Point mutations in a nanobody designed against profilin-1

The target is profilin-1 (pfn-1) from Caenorhabditis elegans.

Target sequence: MSGWNAYIDTMTAAAPSIKRCAIVGAADGSVWARTEADNVFKASEEELKTFVALFNDVTQVPAKGADIEGVHYVVPRTEESLIFGKKENTGFFAVKTKSAVLIAVYEGPNEVAAQVRKAVESMQTYLNNAGY

Starting nanobody, numbered sequentially along the chain: EVQLVESGGGLVQPGGSLTLSCAASGFTFDTSAMAWYRQAPGKKRELVAGVGTMGGTVYMDSVKGRFTISRDNAKNSVYLQMNSLRAEDTAVYYCAAPKSALEGYGFDYWGQGTLVTVSS

Backbone model:
């Protein structure tokens, strides 16, 4: 089996509006895989540690929003394993699995956002079923 | 039913100021982030500003420092203070709210909008 990079490729193929994405450890934000080269996912270790900790109580996240890649997003609302944010014509979706957090940054309107959400939630389900 | 009613738009000269208001009802206002969008003629709607339930804010780069979003949870209202207005700020401004957790992909409910025209 190819490494964690195959899952990055699967998500970006499923929703082409995804500009950058990553799979990070849920406990510490360590990067397991990310988009590279021309579309490098550029979040610091410190930022990712802070970000994944938001899943400890998602109900608090809409209060102040969230930061990814040094960009601050308004978080309209959350679900138990889902955080998403908006800034200008960009946004992110993040979902938590048993062991990981999947993060996808995209550009586009709400119609595009639905495709991105579907892509990350499909991978969330796959990884959860595989024990991750 | 969700209702978002914007007001406060009008004609203003460059450099001028306006305050937009949005009265919201039909959902749990104090647990929802809120936003202002705008749509200029021939352009797509764009997120102007967002405010979290406890006051965290996001602004588009071109309005940062000139516009201030705020909310009053006791009145179920959202405001956009617009200062130093420019011609490029001419647009219909929309108050926006998220749908419930089961259906939403962002700020999915919209008001009718209020027109802001900035011209000399």
């Amino acid at each position: 089996m190819s490494g964690w990079n195959a899952y990055i490729d699967t998500m970006t193929a499923a929703a082409p509006s995804i500009k950058r994405c990553a799979i990070v450890g849920a406990a510490d934000g360590s990067v397991w895989a990310r988009t590279e080269a021309d579309n490098v996912f550029k979040a610091s270790e410190e930022e990712l540690k802070t970000f994944v900790a938001l899943f400890n109580d998602v109900t608090q996240v809409p209060a102040k929003g969230a930061d990814i890649e040094g960009v601050h997003y308004v978080v309209p609302r959350t679900e138990e394993s889902l955080i998403f944010g908006k800034k200008e014509n960009t946004g992110f979706f993040a979902v938590k699995t048993k062991s990981a957090v999947l993060i996808a940054v995209y550009e586009g309107p709400n119609e595009v956002a639905a495709q991105v959400r579907k892509a990350v939630e499909s991978m969330q389900t796959y990884l959860n079923n595989a024990g991750y | 039913e969700v209702q978002l009613v914007e007001s406060g738009g009008g004609l203003v000269q460059p450099g001028g100021s306006l305050t937009l208001s949005c009265a919201a009802s039909g959902f749990t206002f104090d647990t929802s982030a809120m936003a202002w969008y705008r749509q200029a003629p021939g352009k797509k709607r764009e997120l102007v500003a967002g405010v979290g339930t406890m006051g965290g804010t996001v602004y588009m780069d071109s309005v940062k420092g000139r516009f201030t979003i705020s909310r009053d949870n006791a009145k179920n209202s959202v405001y956009l203070q617009m200062n130093s207005l420019r011609a490029e700020d001419t647009a219909v401004y929309y108050c926006a709210a998220p749908k419930s957790a089961l259906e939403g992909y962002g700020f999915d409910y919209w008001g009718q909008g209020t027109l802001v025209t900035v011209s000399s």

All structures are predicted, and every binding outcome is computed from them rather than measured.

Trial 1 makes Y105L in CDR3 of the binder, where Tyr105 rests against target Ala113, Ala114 and Arg117 and has a backbone hydrogen bond to Lys86. The variant shows reduced predicted binding, and the starting design remains the incumbent. The variant cannot be placed reliably on the target, possibly because leucine covers this helical surface less well than a broad aromatic ring.

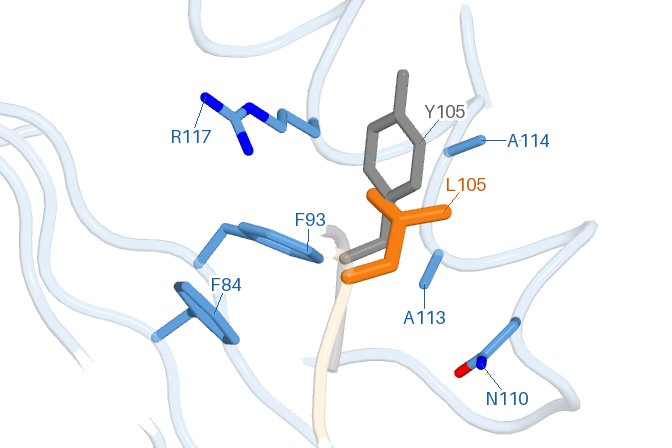
Y105L near target Asn110, Ala113, Ala114 and Arg117, with the old side chain in gray, the new one in orange and target residues in blue. Here and below, any dashes link polar atoms that lie close in one sampled model; the text goes by what most predictions agree on, which may be fewer bonds.

Trial 2 makes A33Y in CDR1, where Ala33 lies against target Pro76 and the two backbones share a hydrogen bond. With A33Y, the modelled hold on the target loosens, and the mutation is dropped. No dependable binding geometry emerges. Backbones this close together probably leave little room for a tyrosine.

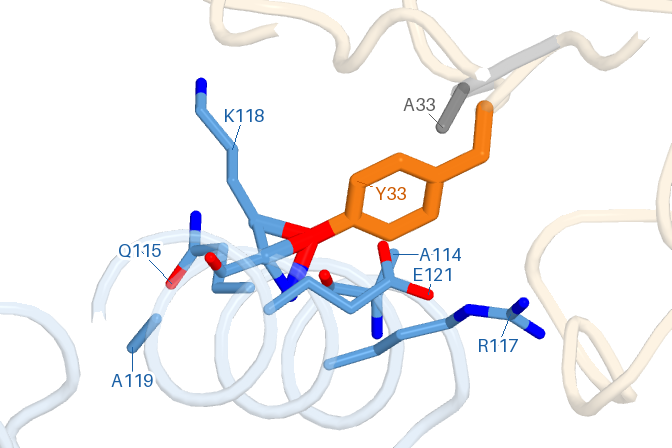
A33Y, with the incumbent superposed on the variant's pose and target Ala114, Arg117, Lys118 and Glu121 shown.

Trial 3 makes S32Y in CDR1, where Ser32 only grazes target Pro76. When S32Y is applied, predicted binding rises sharply, and the variant becomes the incumbent. Tyr32 lies against target Arg77, and binder Thr53 gains packing with target Pro62. The ring probably spans a gap that serine cannot, offering a flat face to the long arginine side chain.

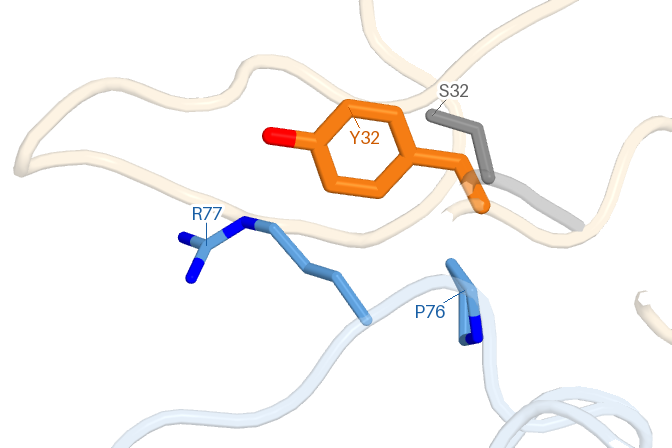
S32Y with target Pro76 and Arg77.

Trial 4 makes D108S in CDR3, where the incumbent's Asp108 has only marginal contact with target Asn110. The variant is predicted to be a far worse binder than the incumbent and is discarded. Its position on the target is uncertain. So slight an original contact does not explain the loss, although the aspartate may help to shape the base of CDR3.

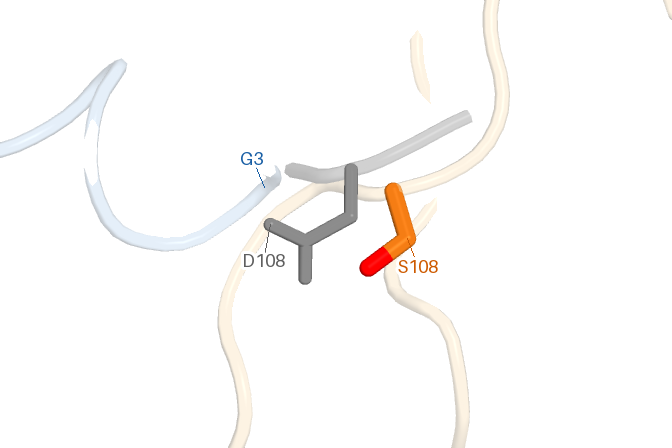
D108S, with the incumbent superposed on the variant's pose and target Gly3 shown.

Trial 5 makes G106A in CDR3, where Gly106 lightly brushes target Pro76, Phe84 and Lys86. The result for G106A is that computed binding deteriorates greatly, so glycine stays. The variant has no well-defined placement. Even a methyl group may be too much for this space, or the loop may need backbone angles that only glycine adopts easily.

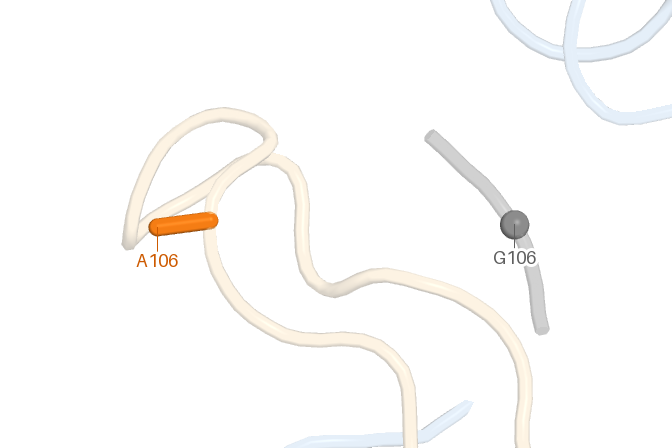
G106A, with the incumbent superposed on the variant's pose and no target residue near enough to draw.

Trial 6 makes L102W in CDR3, where Leu102 has a backbone hydrogen bond to target Arg117. For L102W, predicted binding stays about where it was, and the incumbent stands. Trp102 lacks that bond and just reaches target Glu79, while binder Tyr105 trades packing against target Asn110 for packing against Arg117. The large indole appears to find little additional surface to cover.

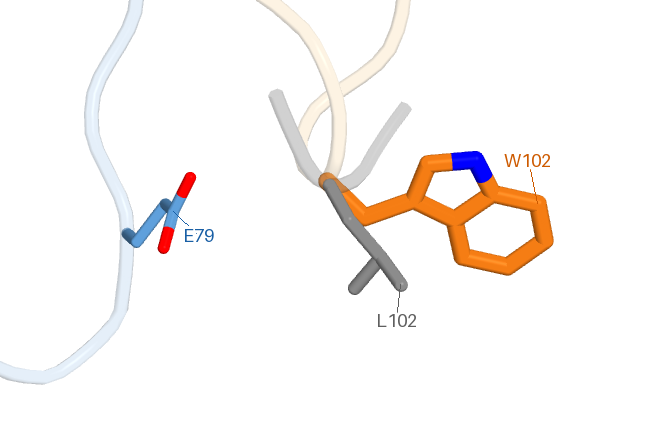
L102W with target Glu79.

Trial 7 makes S100E in CDR3, where Ser100 makes only glancing contact with target Arg77. The variant shows improved predicted binding and becomes the incumbent. Glu100 has no persistent partner on the target, so direct contacts do not account for the gain. Longer-range attraction between its carboxylate and Arg77 is one possibility.

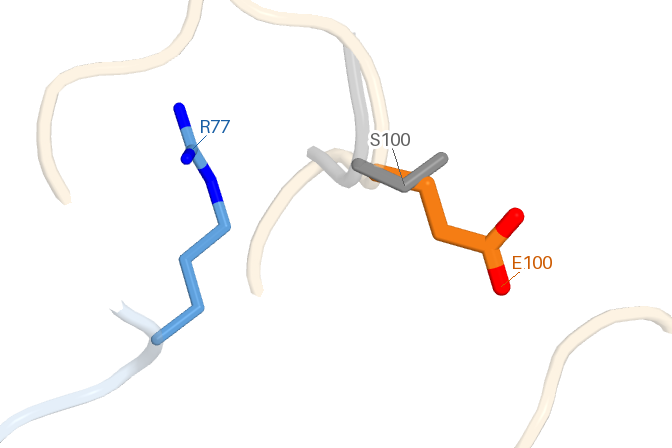
S100E with target Arg77.

Trial 8 makes L102D. In the current incumbent, Leu102 touches target Glu79 and keeps its backbone hydrogen bond to Arg117. With L102D, the modelled hold on the target is essentially unchanged, and leucine is retained. Asp102 forms a salt bridge with Arg117 and a backbone hydrogen bond to Glu79, but also brings its negative charge close to that glutamate. Among nearby shifts, binder Glu100 replaces Ala101 in a backbone hydrogen bond to target Arg77, and binder Asp108 bonds to target Asn110. Attraction and repulsion plausibly cancel.

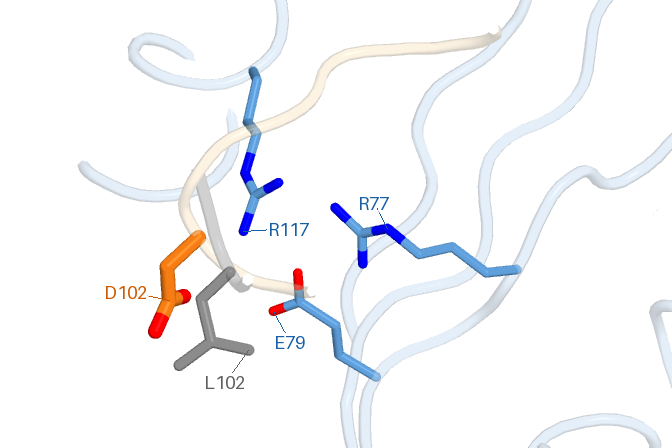
L102D with target Arg77, Glu79 and Arg117.

Trial 9 makes L102S, replacing the same leucine beside target Glu79 and Arg117. When L102S is applied, expected binding stays roughly flat, and the mutation is not kept. Ser102 preserves the backbone hydrogen bond to Arg117 but gives up the packing against Glu79, which suggests that the leucine side chain contributes little.

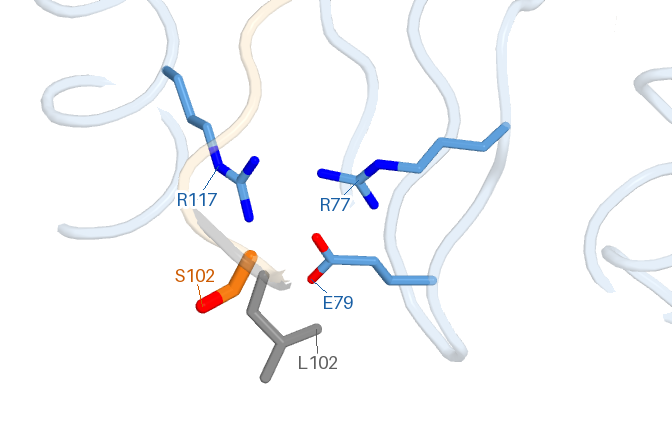
L102S with target Arg77, Glu79 and Arg117.

Trial 10 makes L102P, again removing the leucine that contacts target Glu79 and Arg117. The variant is predicted to be a better binder than the incumbent and replaces it. Pro102 keeps the backbone hydrogen bond to Arg117. Binder Ala101 now lies against Glu79, and binder Glu103 takes over from it in a backbone hydrogen bond to target Arg77. Since tryptophan, aspartate and serine make little difference here, proline probably acts by restricting the loop to a suitable shape.

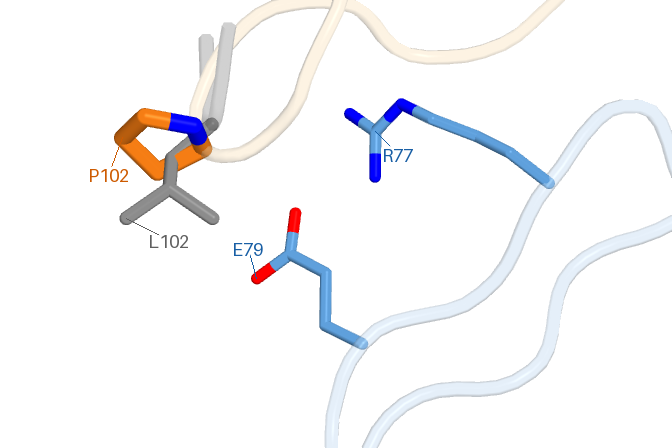
L102P with target Arg77 and Glu79.

Trial 11 makes G56N in CDR2, where Gly56 shares a main-chain hydrogen bond with target Ala63. The result for G56N is that computed binding holds about steady, leaving the incumbent in place. Asn56 leans on target Lys64 and hydrogen-bonds to His72, and binder Phe107 gains a backbone hydrogen bond to target Asn110. However, binder positions 54 and 56 both lose their main-chain bonds to Ala63, which may offset these gains.

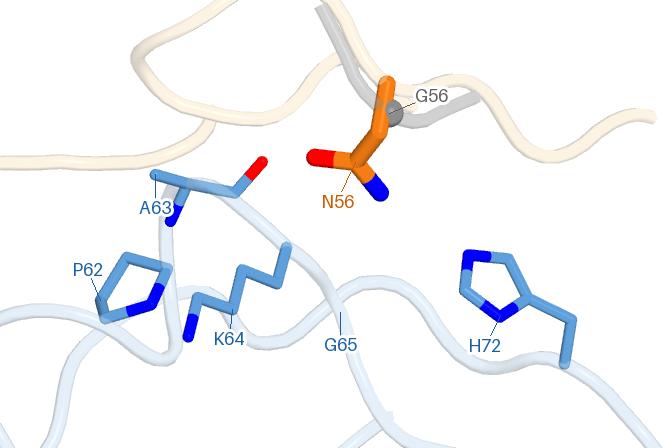
G56N with target Ala63, Lys64, Gly65 and His72.

Trial 12 makes F107M in CDR3, where Phe107 nestles against target Val74, Pro76 and Lys86. For F107M, predicted binding falls steeply, and phenylalanine is retained. No reliable arrangement of the complex is found. The valine, the proline and the hydrocarbon stem of the lysine offer a nonpolar patch, which a rigid ring probably fills better than a slender, flexible methionine.

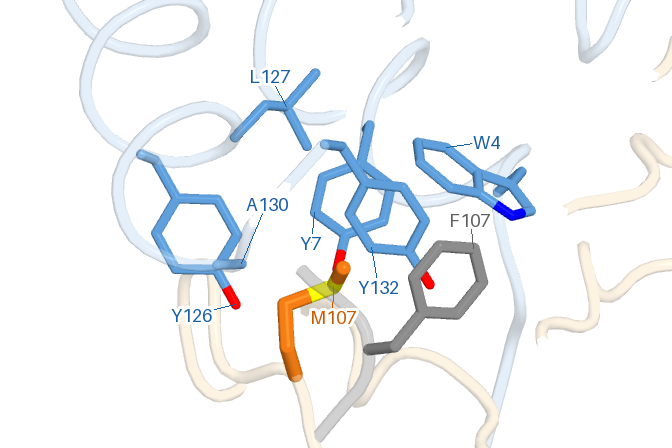
F107M, with the incumbent superposed on the variant's pose and target Trp4, Tyr7, Tyr126 and Tyr132 shown.

Trial 13 makes G56D, replacing the CDR2 glycine whose backbone bonds to that of target Ala63. The variant shows improved predicted binding and becomes the incumbent. Asp56 lies against target Lys64 and His72 and hydrogen-bonds to the histidine. As with asparagine, the main-chain bonds from binder positions 54 and 56 to Ala63 are lost, and binder Phe107 gains its bond to target Asn110. Because the two side chains are similar in size, the advantage may come from placing a negative charge near Lys64, although no salt bridge is seen, or from the added packing against His72.

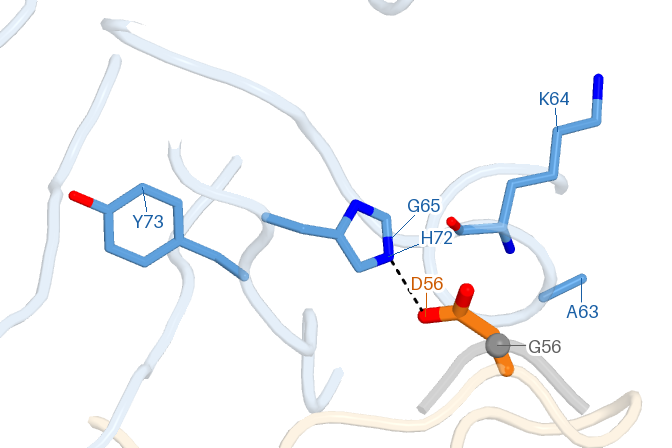
G56D with target Ala63, Lys64, His72 and Tyr73.

Trial 14 makes P98E in CDR3, where Pro98 sits against target Pro76 and Arg77. With P98E, the modelled hold on the target loosens greatly, and the mutation is dropped. The variant cannot be positioned with any certainty. Proline probably supplies both compact packing and backbone restraint, whereas glutamate may bury a charge that the nearby arginine cannot compensate for.

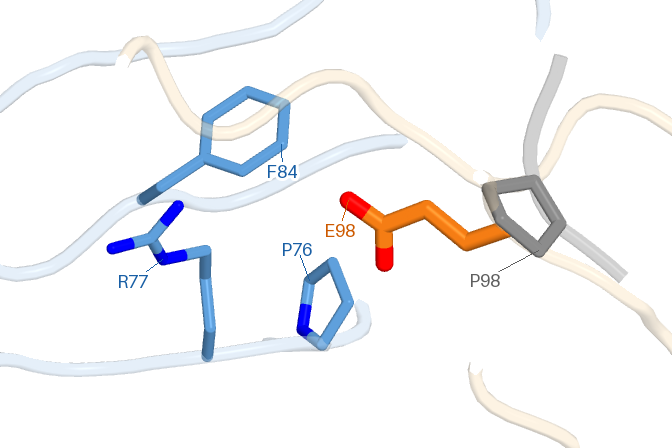
P98E with target Pro76, Arg77 and Phe84.

The best design in the series carries S32Y, G56D, S100E and L102P. It is predicted to bind far better than the starting nanobody, and its interface is modelled with confidence.

Final sequence: EVQLVESGGGLVQPGGSLTLSCAASGFTFDTYAMAWYRQAPGKKRELVAGVGTMGDTVYMDSVKGRFTISRDNAKNSVYLQMNSLRAEDTAVYYCAAPKEAPEGYGFDYWGQGTLVTVSS

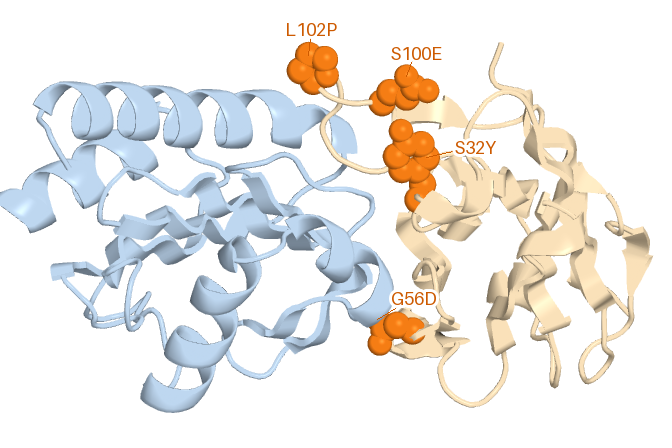
The final complex, with the target in pale blue, the binder in pale orange and the side chains introduced by S32Y, G56D, S100E and L102P as orange spheres.

Overall, the predictions favor a binder that fits closely around target Val74, Pro76 and Arg77 and covers the helix bearing Ala113, Ala114 and Arg117. Aromatic binder side chains suit these surfaces, with Tyr32 on Arg77, Phe107 on the nonpolar patch and Tyr105 on the helix. Around target Pro76, the preferred binder residues are the compact Ala33, Pro98 and Gly106. Binder Leu47, Val58, Met60 and Asp61 extend the interface toward target Lys87 and Glu88, but their preferences are untested.

The predictions also favor acidic residues at binder positions 56 and 100, near target Lys64 and Arg77 respectively, and the retention of binder Asp108 despite its sparse contacts. Position 102 tolerates varied side chains and does best with proline, probably through loop shape. The changes to avoid, on the same computed evidence, are added bulk at 33 or 106, loss of the aromatic ring at 105 or 107, serine at 108 and glutamate at 98, where proximity to a target arginine is not enough to make an acidic residue favorable.